The nanobody described here covered a mostly helical surface on an anti-sigma factor antagonist from Saccharomonospora. That surface combined a hydrophobic patch of leucine and valine side chains with several charged neighbours.

Target sequence: MACTKDDLDLLVERPVAGLVVIRVAGEIDILGAPTLRRCIESCVAGASALVLDLSGTTFFGAAGLSVLVRTSALVERRHVRWALVCPTAVLRPLRVTDLDRELPVCTDFAEAVAVAASPALS

Starting nanobody sequence: EVQLVESGGGVVQPGGSLRLSCAASGFGFEFRTMAWYRQAAGIERELIASINFEGDTNYVDSVKGRFTISRDNSENTMYLQMNSLRAEDTGLYYCARIRFIRKPADYWGQGTLVTVSS

Computed backbone of the complex, before any changes:
């Protein structure tokens, strides 16, 4: 799954059974958003929990918001718990659109793992 | 501040048509599932149609084939085209914004009255 010319890097980790972590670095614009969407869709299959770590995201526009909304619908349908680590570049658009109250936004990775992986995996 | 304002209600004969509009503001309309509910006298509001952020639609059986929900994200407006209207369609029609998690609507308009009578 090729990213456009160093604009977006995705790192997938499976630190414990059932938990998938996707770390994002770079820009999530109209070009990068489909790559992220496909990665999430692939990773959610067979997962119990997802952490989407957006800490390395340097740009996040309307296409990125659409990916998060689509992901929310997907994880609900698949009964996957999830959490987001959101830097300011992501938090601001979420607040302006009134989406931050609908998504499991966390301030750091450890909190996100606790939200996504703890008791819901049982 | 979230606002939903319905318009387009009125009196119409059986078999007639009406088009309702819901003007939305104060939130990211293009990212939200929106819905129409209706309330007949003495009955709880019922969901009749919904449209998600990608344009996928769902209808209750009683309106399938007669009603069409649509959205125009550039105008922050949702529509309900109602054709082949019946007396049973009489009621208040509400625009609603739907929560992401299976919960009901979190915001409602004031409603627009549709009366189907001969």
């Amino acid at each position: 799954m090729a990213c456009t010319k160093d604009d977006l890097d995705l790192l997938v980790e499976r630190p414990v059974a059932g938990l998938v972590v996707i770390r994002v670095a770079g820009e999530i614009d109209i070009l990068g958003a489909p790559t992220l969407r496909r990665c999430i869709e692939s990773c959610v299959a067979g997962a119990s929990a997802l952490v989407l770590d957006l800490s390395g995201t340097t740009f996040f526009g309307a296409a990125g918001l659409s990916v998060l909304v689509r992901t929310s619908a997907l994880v609900e349908r698949r009964h996957v718990r999830w959490a987001l680590v959101c830097p300011t570049a992501v938090l601001r658009p979420l607040r302006v659109t009134d989406l931050d109250r609908e998504l499991p936004v966390c301030t750091d990775f450890a909190e996100a793992v606790a939200v996504a992986a703890s008791p819901a995996l049982s | 501040e979230v606002q939903l304002v319905e318009s387009g209600g009125g009196v119409v004969q059986p078999g007639g048509s009406l088009r309702l509009s819901c003007a939305a503001s104060g939130f990211g309309f293009e990212f939200r599932t929106m819905a129409w509910y209706r309330q007949a006298a003495g009955i709880e509001r019922e969901l009749i149609a919904s449209i998600n952020f990608e344009g996928d639609t769902n209808y209750v059986d009683s309106v399938k084939g007669r009603f069409t929900i649509s959205r125009d994200n550039s105008e922050n407006t949702m529509y309900l085209q109602m054709n082949s209207l019946r007396a049973e369609d009489t009621g208040l029609y509400y625009c609603a914004r739907i929560r992401f998690i299976r919960k009901p609507a979190d915001y409602w308009g004031q409603g627009t009255l549709v009366t189907v009578s001969s």

All structures and outcomes below were computed, not measured, and remain unverified predictions. Residues are numbered sequentially along each chain, not by an antibody scheme. Each round was compared with the baseline, the best design up to that point.

## Round 1: G28R and D106F

With G28R and D106F, predicted affinity was far lower than for the starting design. The binder's Gly28, in CDR1, had shared a backbone-to-backbone hydrogen bond with target Thr97, while Asp106, in CDR3, had sat near the like-charged target Glu102. The variant could not be placed reliably, so neither edit could be singled out, and both were dropped.

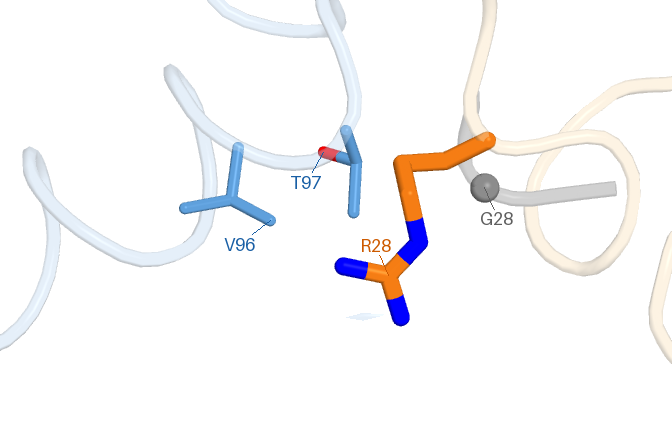
G28R beside target Val96 and Thr97, with the old side chain in gray, the new one in orange and target residues in blue. Here and below, any dashes link polar atoms that lie close in one sampled model; only those that persist from model to model count as bonds in the text.

## Round 2: F31G

The F31G variant was severely impaired in modelled binding. Phe31, in CDR1, had rested against target Ala62, Leu65, Ser66, Val69, Thr97 and Leu99. No dependable pose emerged with glycine, probably because removing the ring left this largely hydrophobic patch uncovered. Phe31 stayed.

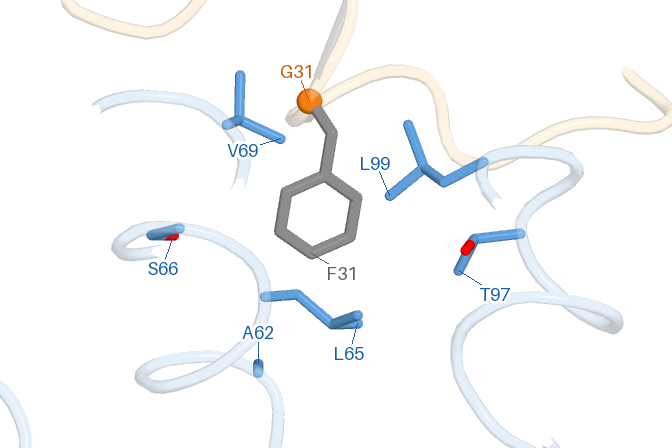
F31G laid onto the earlier pose, with target Leu65, Val69 and Leu99.

## Round 3: P104V

For P104V, the predicted binding outlook was strongly positive. Neither proline nor valine at this CDR3 position made lasting contact with the target, but the binder's Arg99 gained a salt bridge to target Glu102. Proline restricts the backbone, so replacing it may have let the loop settle more favorably. This variant became the baseline.

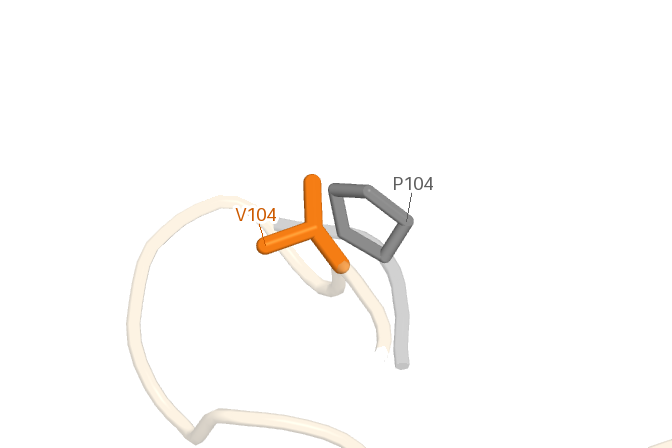
P104V, with no target residue near enough to be drawn.

## Round 4: R32F, R99P and I101H

Built from the baseline, the variant with R32F, R99P and I101H was predicted to be the stronger binder. In CDR1, Arg32 had formed a salt bridge with target Glu102 and a hydrogen bond to the backbone of target Asp98; Phe32 instead lay against both and against target Leu99.

In CDR3, Pro99 gave up the salt bridge to Glu102, while His101 packed against that residue and hydrogen-bonded to its backbone, where isoleucine had only grazed it. The new contacts may have outweighed the lost ones. All three edits were carried forward.

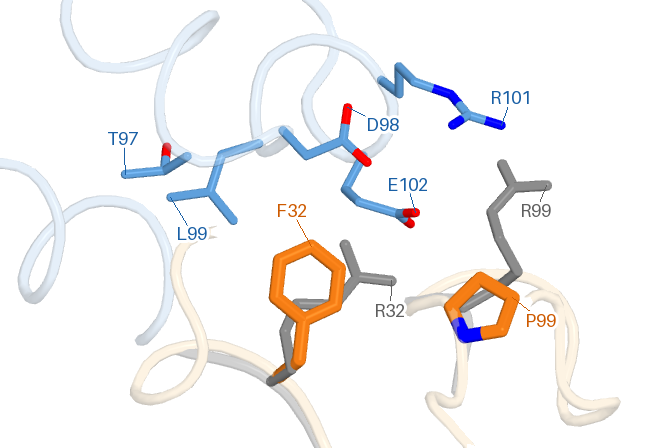
R32F and R99P near target Asp98, Leu99 and Glu102.

## Round 5: G28E and I98L

Introduced into the baseline, G28E and I98L produced a large loss in predicted binding. The binder's Gly28 had bonded to target Thr97, whereas its Ile98, in CDR3, had no stable contact. That made G28E the likelier cause, though the variant gave no trustworthy pose to inspect. Neither edit was kept.

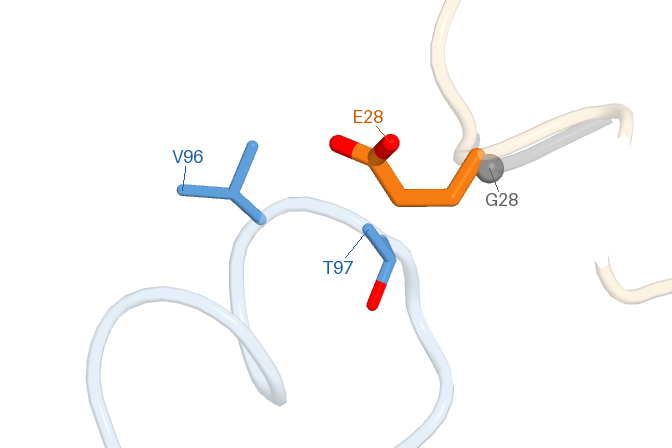
G28E laid onto the earlier pose, beside target Val96 and Thr97.

## Round 6: F27N

F27N gave lower predicted affinity than the baseline. Phe27, in CDR1, had brushed target Val96, Thr97 and Asp98. Asn27 packed against Val96, but the neighbouring Gly28 lost its hydrogen bond to Thr97. The ring, which was retained, may therefore have mattered mainly for holding the loop in shape.

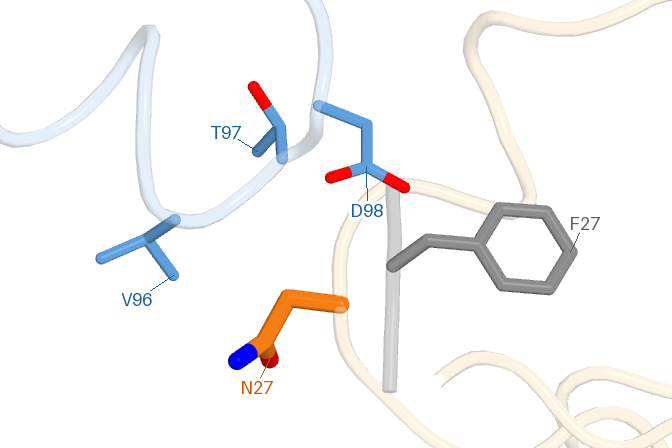
F27N near target Val96, Thr97 and Asp98.

## Round 7: H101I

Modelled binding was impaired by the reversion H101I. Both binder residues packed against target Glu102, but histidine bonded to its backbone, whereas isoleucine used its own backbone to bond to it. The binder's Arg102 also gained a salt bridge to Glu102, and its Asp106 no longer sat near that charge. These apparent benefits did not compensate, so His101 stayed.

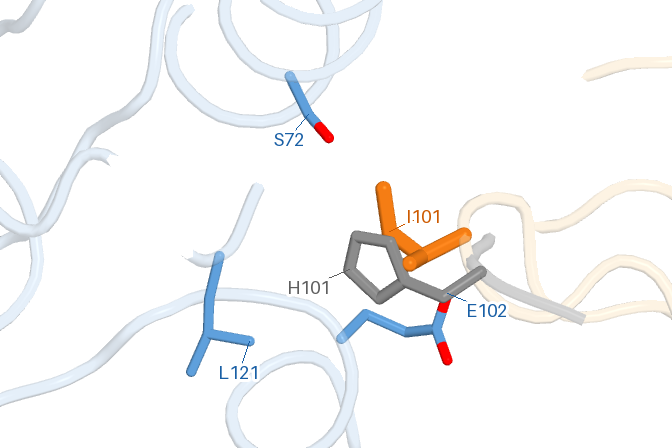
H101I with target Ser72, Glu102 and Leu121.

## Round 8: F27G, F31V and E54M

The computed outlook for F27G, F31V and E54M together was strongly negative. They removed two CDR1 rings, including the one on the target's hydrophobic patch, and the CDR2 glutamate that had paired with target Arg70. No reliable placement was found, any of these losses could have contributed, and the baseline stood.

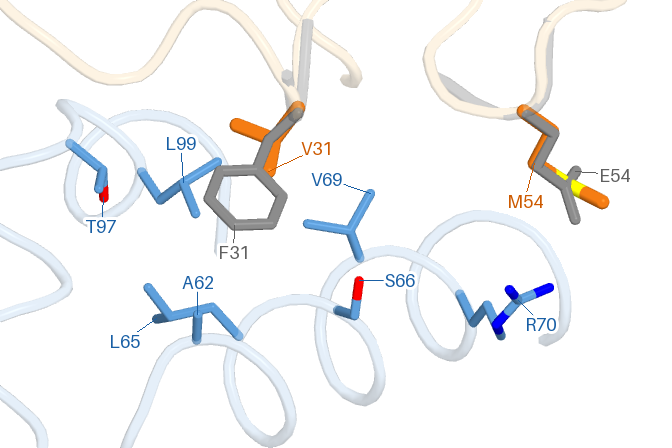
F31V and E54M laid onto the earlier pose, with target Leu65, Val69, Arg70 and Leu99.

## Round 9: G28E and H101Y

The variant carrying G28E and H101Y was expected to be a much weaker binder. The binder's Gly28 and His101 had each hydrogen-bonded to the target backbone, at Thr97 and Glu102 respectively. Larger side chains may have upset that geometry, but the pose was too uncertain to tell. Both edits were discarded.

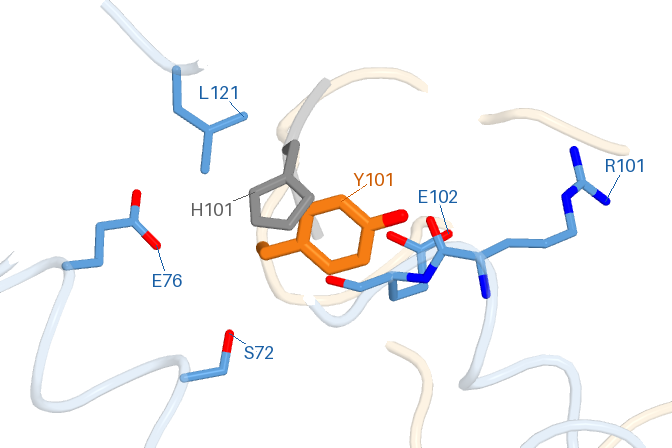
H101Y laid onto the earlier pose, near target Ser72, Glu76, Arg101 and Glu102.

## Round 10: T33I

Added to the baseline, T33I produced a loss in predicted binding. Neither residue at this CDR1 position touched the target steadily. Around target Glu102, the binder gained packing from Pro99, a hydrogen bond from the His101 backbone and a salt bridge from Arg102, and lost the close approach of Asp106. These contacts did not explain the decline, and Thr33 stayed.

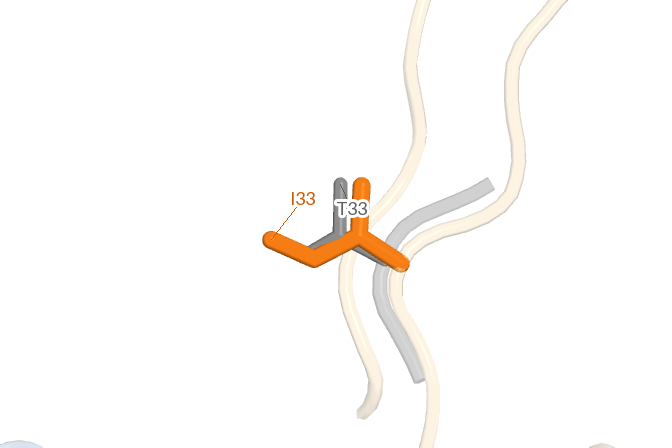
T33I, with no target residue within drawing range.

## Round 11: G28N, F29L and D56S

With G28N, F29L and D56S, predicted affinity fell below the baseline's. The binder's Asn28 leaned on target Thr97 without glycine's backbone hydrogen bond, while positions 29 and 56 had no steady contact before or after. Binder Phe53 gained contact with target Ala73, and binder Phe32 lost target Asp98. The missing hydrogen bond was a plausible cause, and the set was dropped.

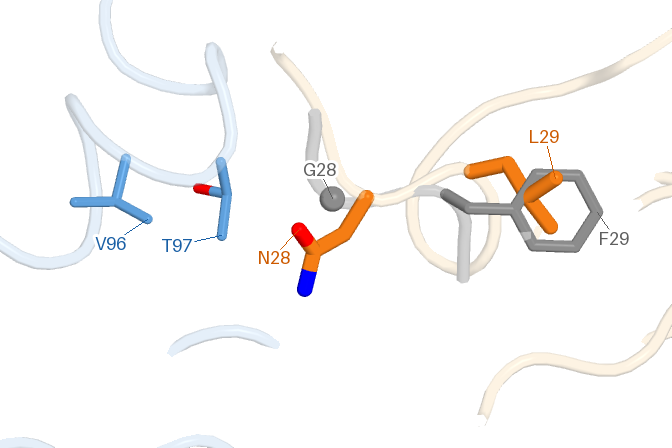
G28N and F29L with target Val96 and Thr97.

## Round 12: G28E, N52D and D106S

The combination of G28E, N52D and D106S was badly impaired in computed binding. Asn52, in CDR2, had made no steady contact, and removing the binder's Asp106 might have eased repulsion from target Glu102. Without a credible pose, suspicion again fell on replacing the glycine beside target Thr97. The baseline was unchanged.

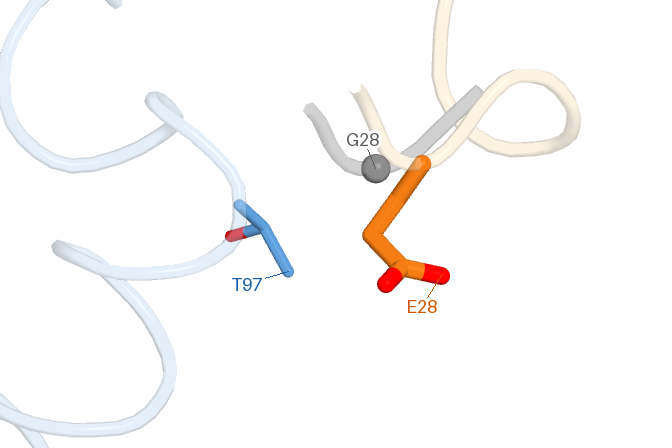
G28E next to target Thr97.

## Round 13: N52D and P99R

For N52D with P99R, the predicted binding outlook was positive. The binder's Pro99 had only skimmed target Glu102, whereas the restored Arg99 packed against it and formed a salt bridge. Position 52 still made no lasting contact. Charge pairing was the likelier explanation, although neither edit was tested alone. Both entered the baseline.

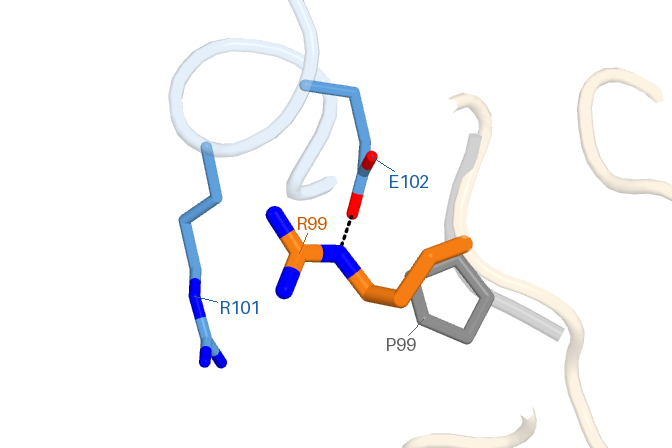
P99R near target Arg101 and Glu102.

## Round 14: F31I, F53M and F100W

The variant with F31I, F53M and F100W was modelled as a far weaker binder. The three phenylalanines, one from each CDR, had converged on target Val69, with Phe31 and Phe100 also reaching target Leu99. The replacements were all hydrophobic yet yielded no convincing pose, suggesting that shape mattered too. None was kept.

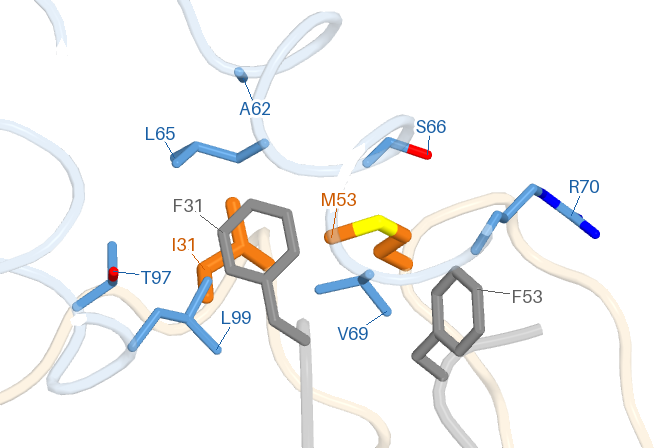
F31I and F53M with target Leu65, Val69, Arg70 and Leu99.

## Round 15: F31Y, F32R and E54D

Together, F31Y, F32R and E54D produced a large loss in predicted binding. The binder's Tyr31 kept most of phenylalanine's contacts but lost target Ser66. Its Arg32 traded packing against target Asp98 and Leu99 for a salt bridge to Glu102, and its Asp54 still paired with target Arg70. Added polarity at the hydrophobic patch may have been costly, and the edits were rejected.

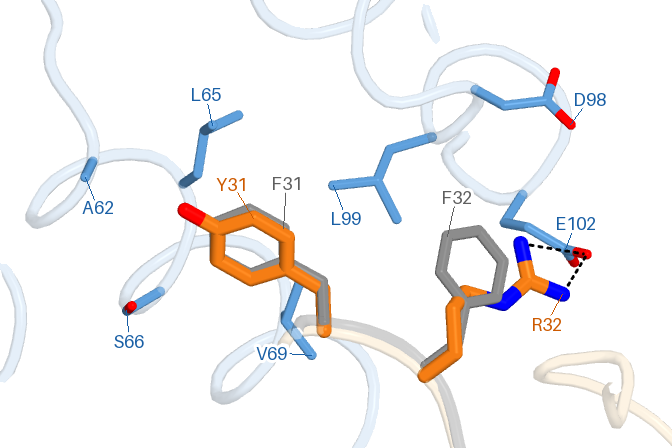
F31Y and F32R with target Ser66, Val69, Asp98, Leu99 and Glu102.

## Round 16: F53Y and F100W

F53Y with F100W gave far lower predicted affinity than the baseline. The binder's Tyr53 remained against target Val69 but lost contact with Arg70. Its Trp100 preserved phenylalanine's contacts with target Val69, Ser72, Leu99, Glu102 and Leu103. The extra hydroxyl or the bulkier ring may have fitted poorly despite having similar neighbours. Both phenylalanines stayed.

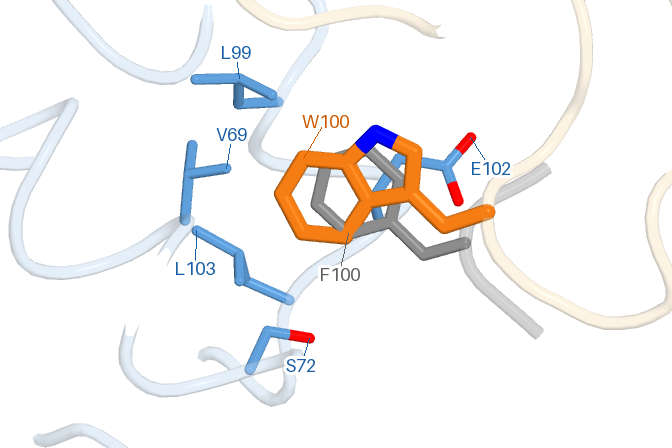
F100W among target Val69, Ser72, Leu99, Glu102 and Leu103.

## Round 17: G28E and V104S

Computed binding was sharply impaired by G28E with V104S. The binder's Gly28 had bonded to target Thr97, while its Val104 had no steady contact, and the variant found no assured position. Because position 104 had already mattered indirectly in round 3, either edit could have contributed. Neither was adopted.

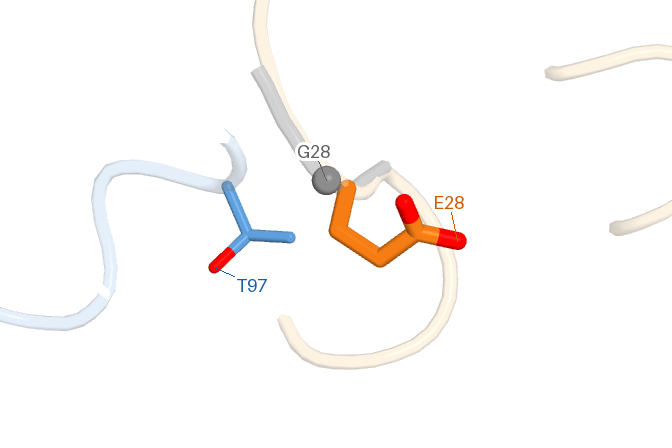
G28E shown with target Thr97.

## Round 18: F31Q, F100H and D106Y

The modelled outlook for F31Q, F100H and D106Y was strongly negative. Two binder rings that had covered target Val69 and Leu99 became more polar side chains, and the acid near target Glu102 was removed. The pose was unresolved, but lost hydrophobic packing probably outweighed any relief of repulsion. The baseline held.

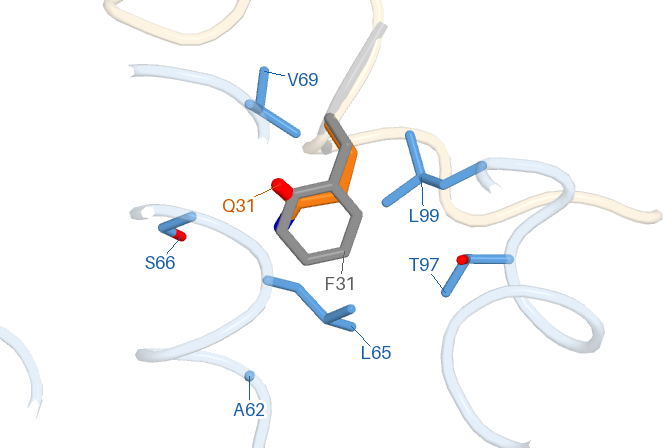
F31Q laid onto the earlier pose, with target Leu65, Val69 and Leu99.

## Round 19: G28E

With G28E alone, the variant was predicted to be a much weaker binder. The binder's Gly28 had lain backbone to backbone with target Thr97, and glutamate gave no reliable pose. Glycine may have permitted a close approach or backbone shape that larger residues could not. The edit was rejected, and by itself could have accounted for the losses in rounds 5, 9, 12 and 17.

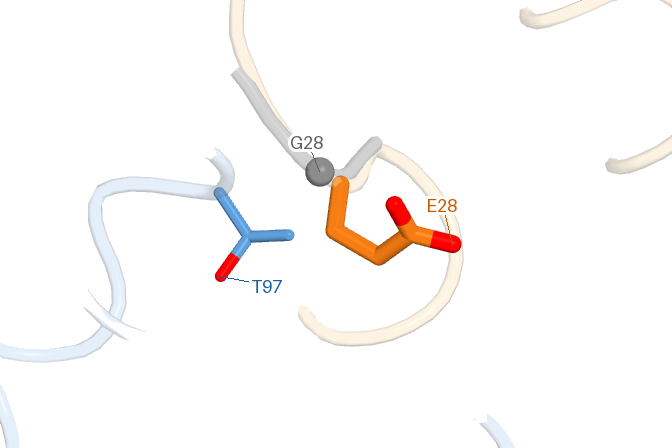
G28E beside target Thr97.

## The resulting design

The best design was the baseline set in round 13. It differed from the start by R32F, N52D, I101H and P104V, and its predicted binding was far better.

Final sequence: EVQLVESGGGVVQPGGSLRLSCAASGFGFEFFTMAWYRQAAGIERELIASIDFEGDTNYVDSVKGRFTISRDNSENTMYLQMNSLRAEDTGLYYCARIRFHRKVADYWGQGTLVTVSS

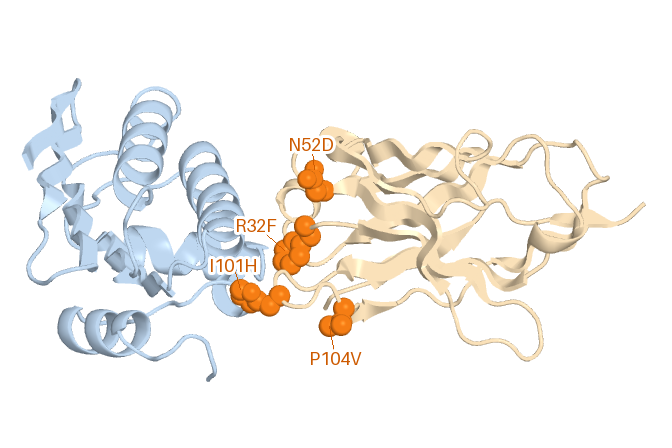
The final complex, with the target in pale blue, the binder in pale orange and side chains that differ from the start as orange spheres.

## What this target wanted from a binder

The predictions favored phenylalanine at binder positions 31, 32, 53 and 100, covering the patch around target Val69 and Leu99, although only Phe31 was tested alone. They also favored binder Gly28 against the backbone of target Thr97, apparently supported by binder Phe27.

Around that core, the preferred design paired opposite charges: binder Glu54 with target Arg70, binder Arg97 with target Asp98, binder Arg99 with target Glu102, and binder Lys103 with target Glu76. Elsewhere in the binder, histidine was favored over isoleucine at 101. Valine was preferred to proline at 104 and threonine to isoleucine at 33, though neither position steadily touched the target.

The predictions argued against adding a side chain at binder position 28, especially glutamate, and against shrinking, enlarging or adding polarity to the core rings. An extra salt bridge was not enough to signal a gain, since several variants formed one and were still predicted to bind more weakly.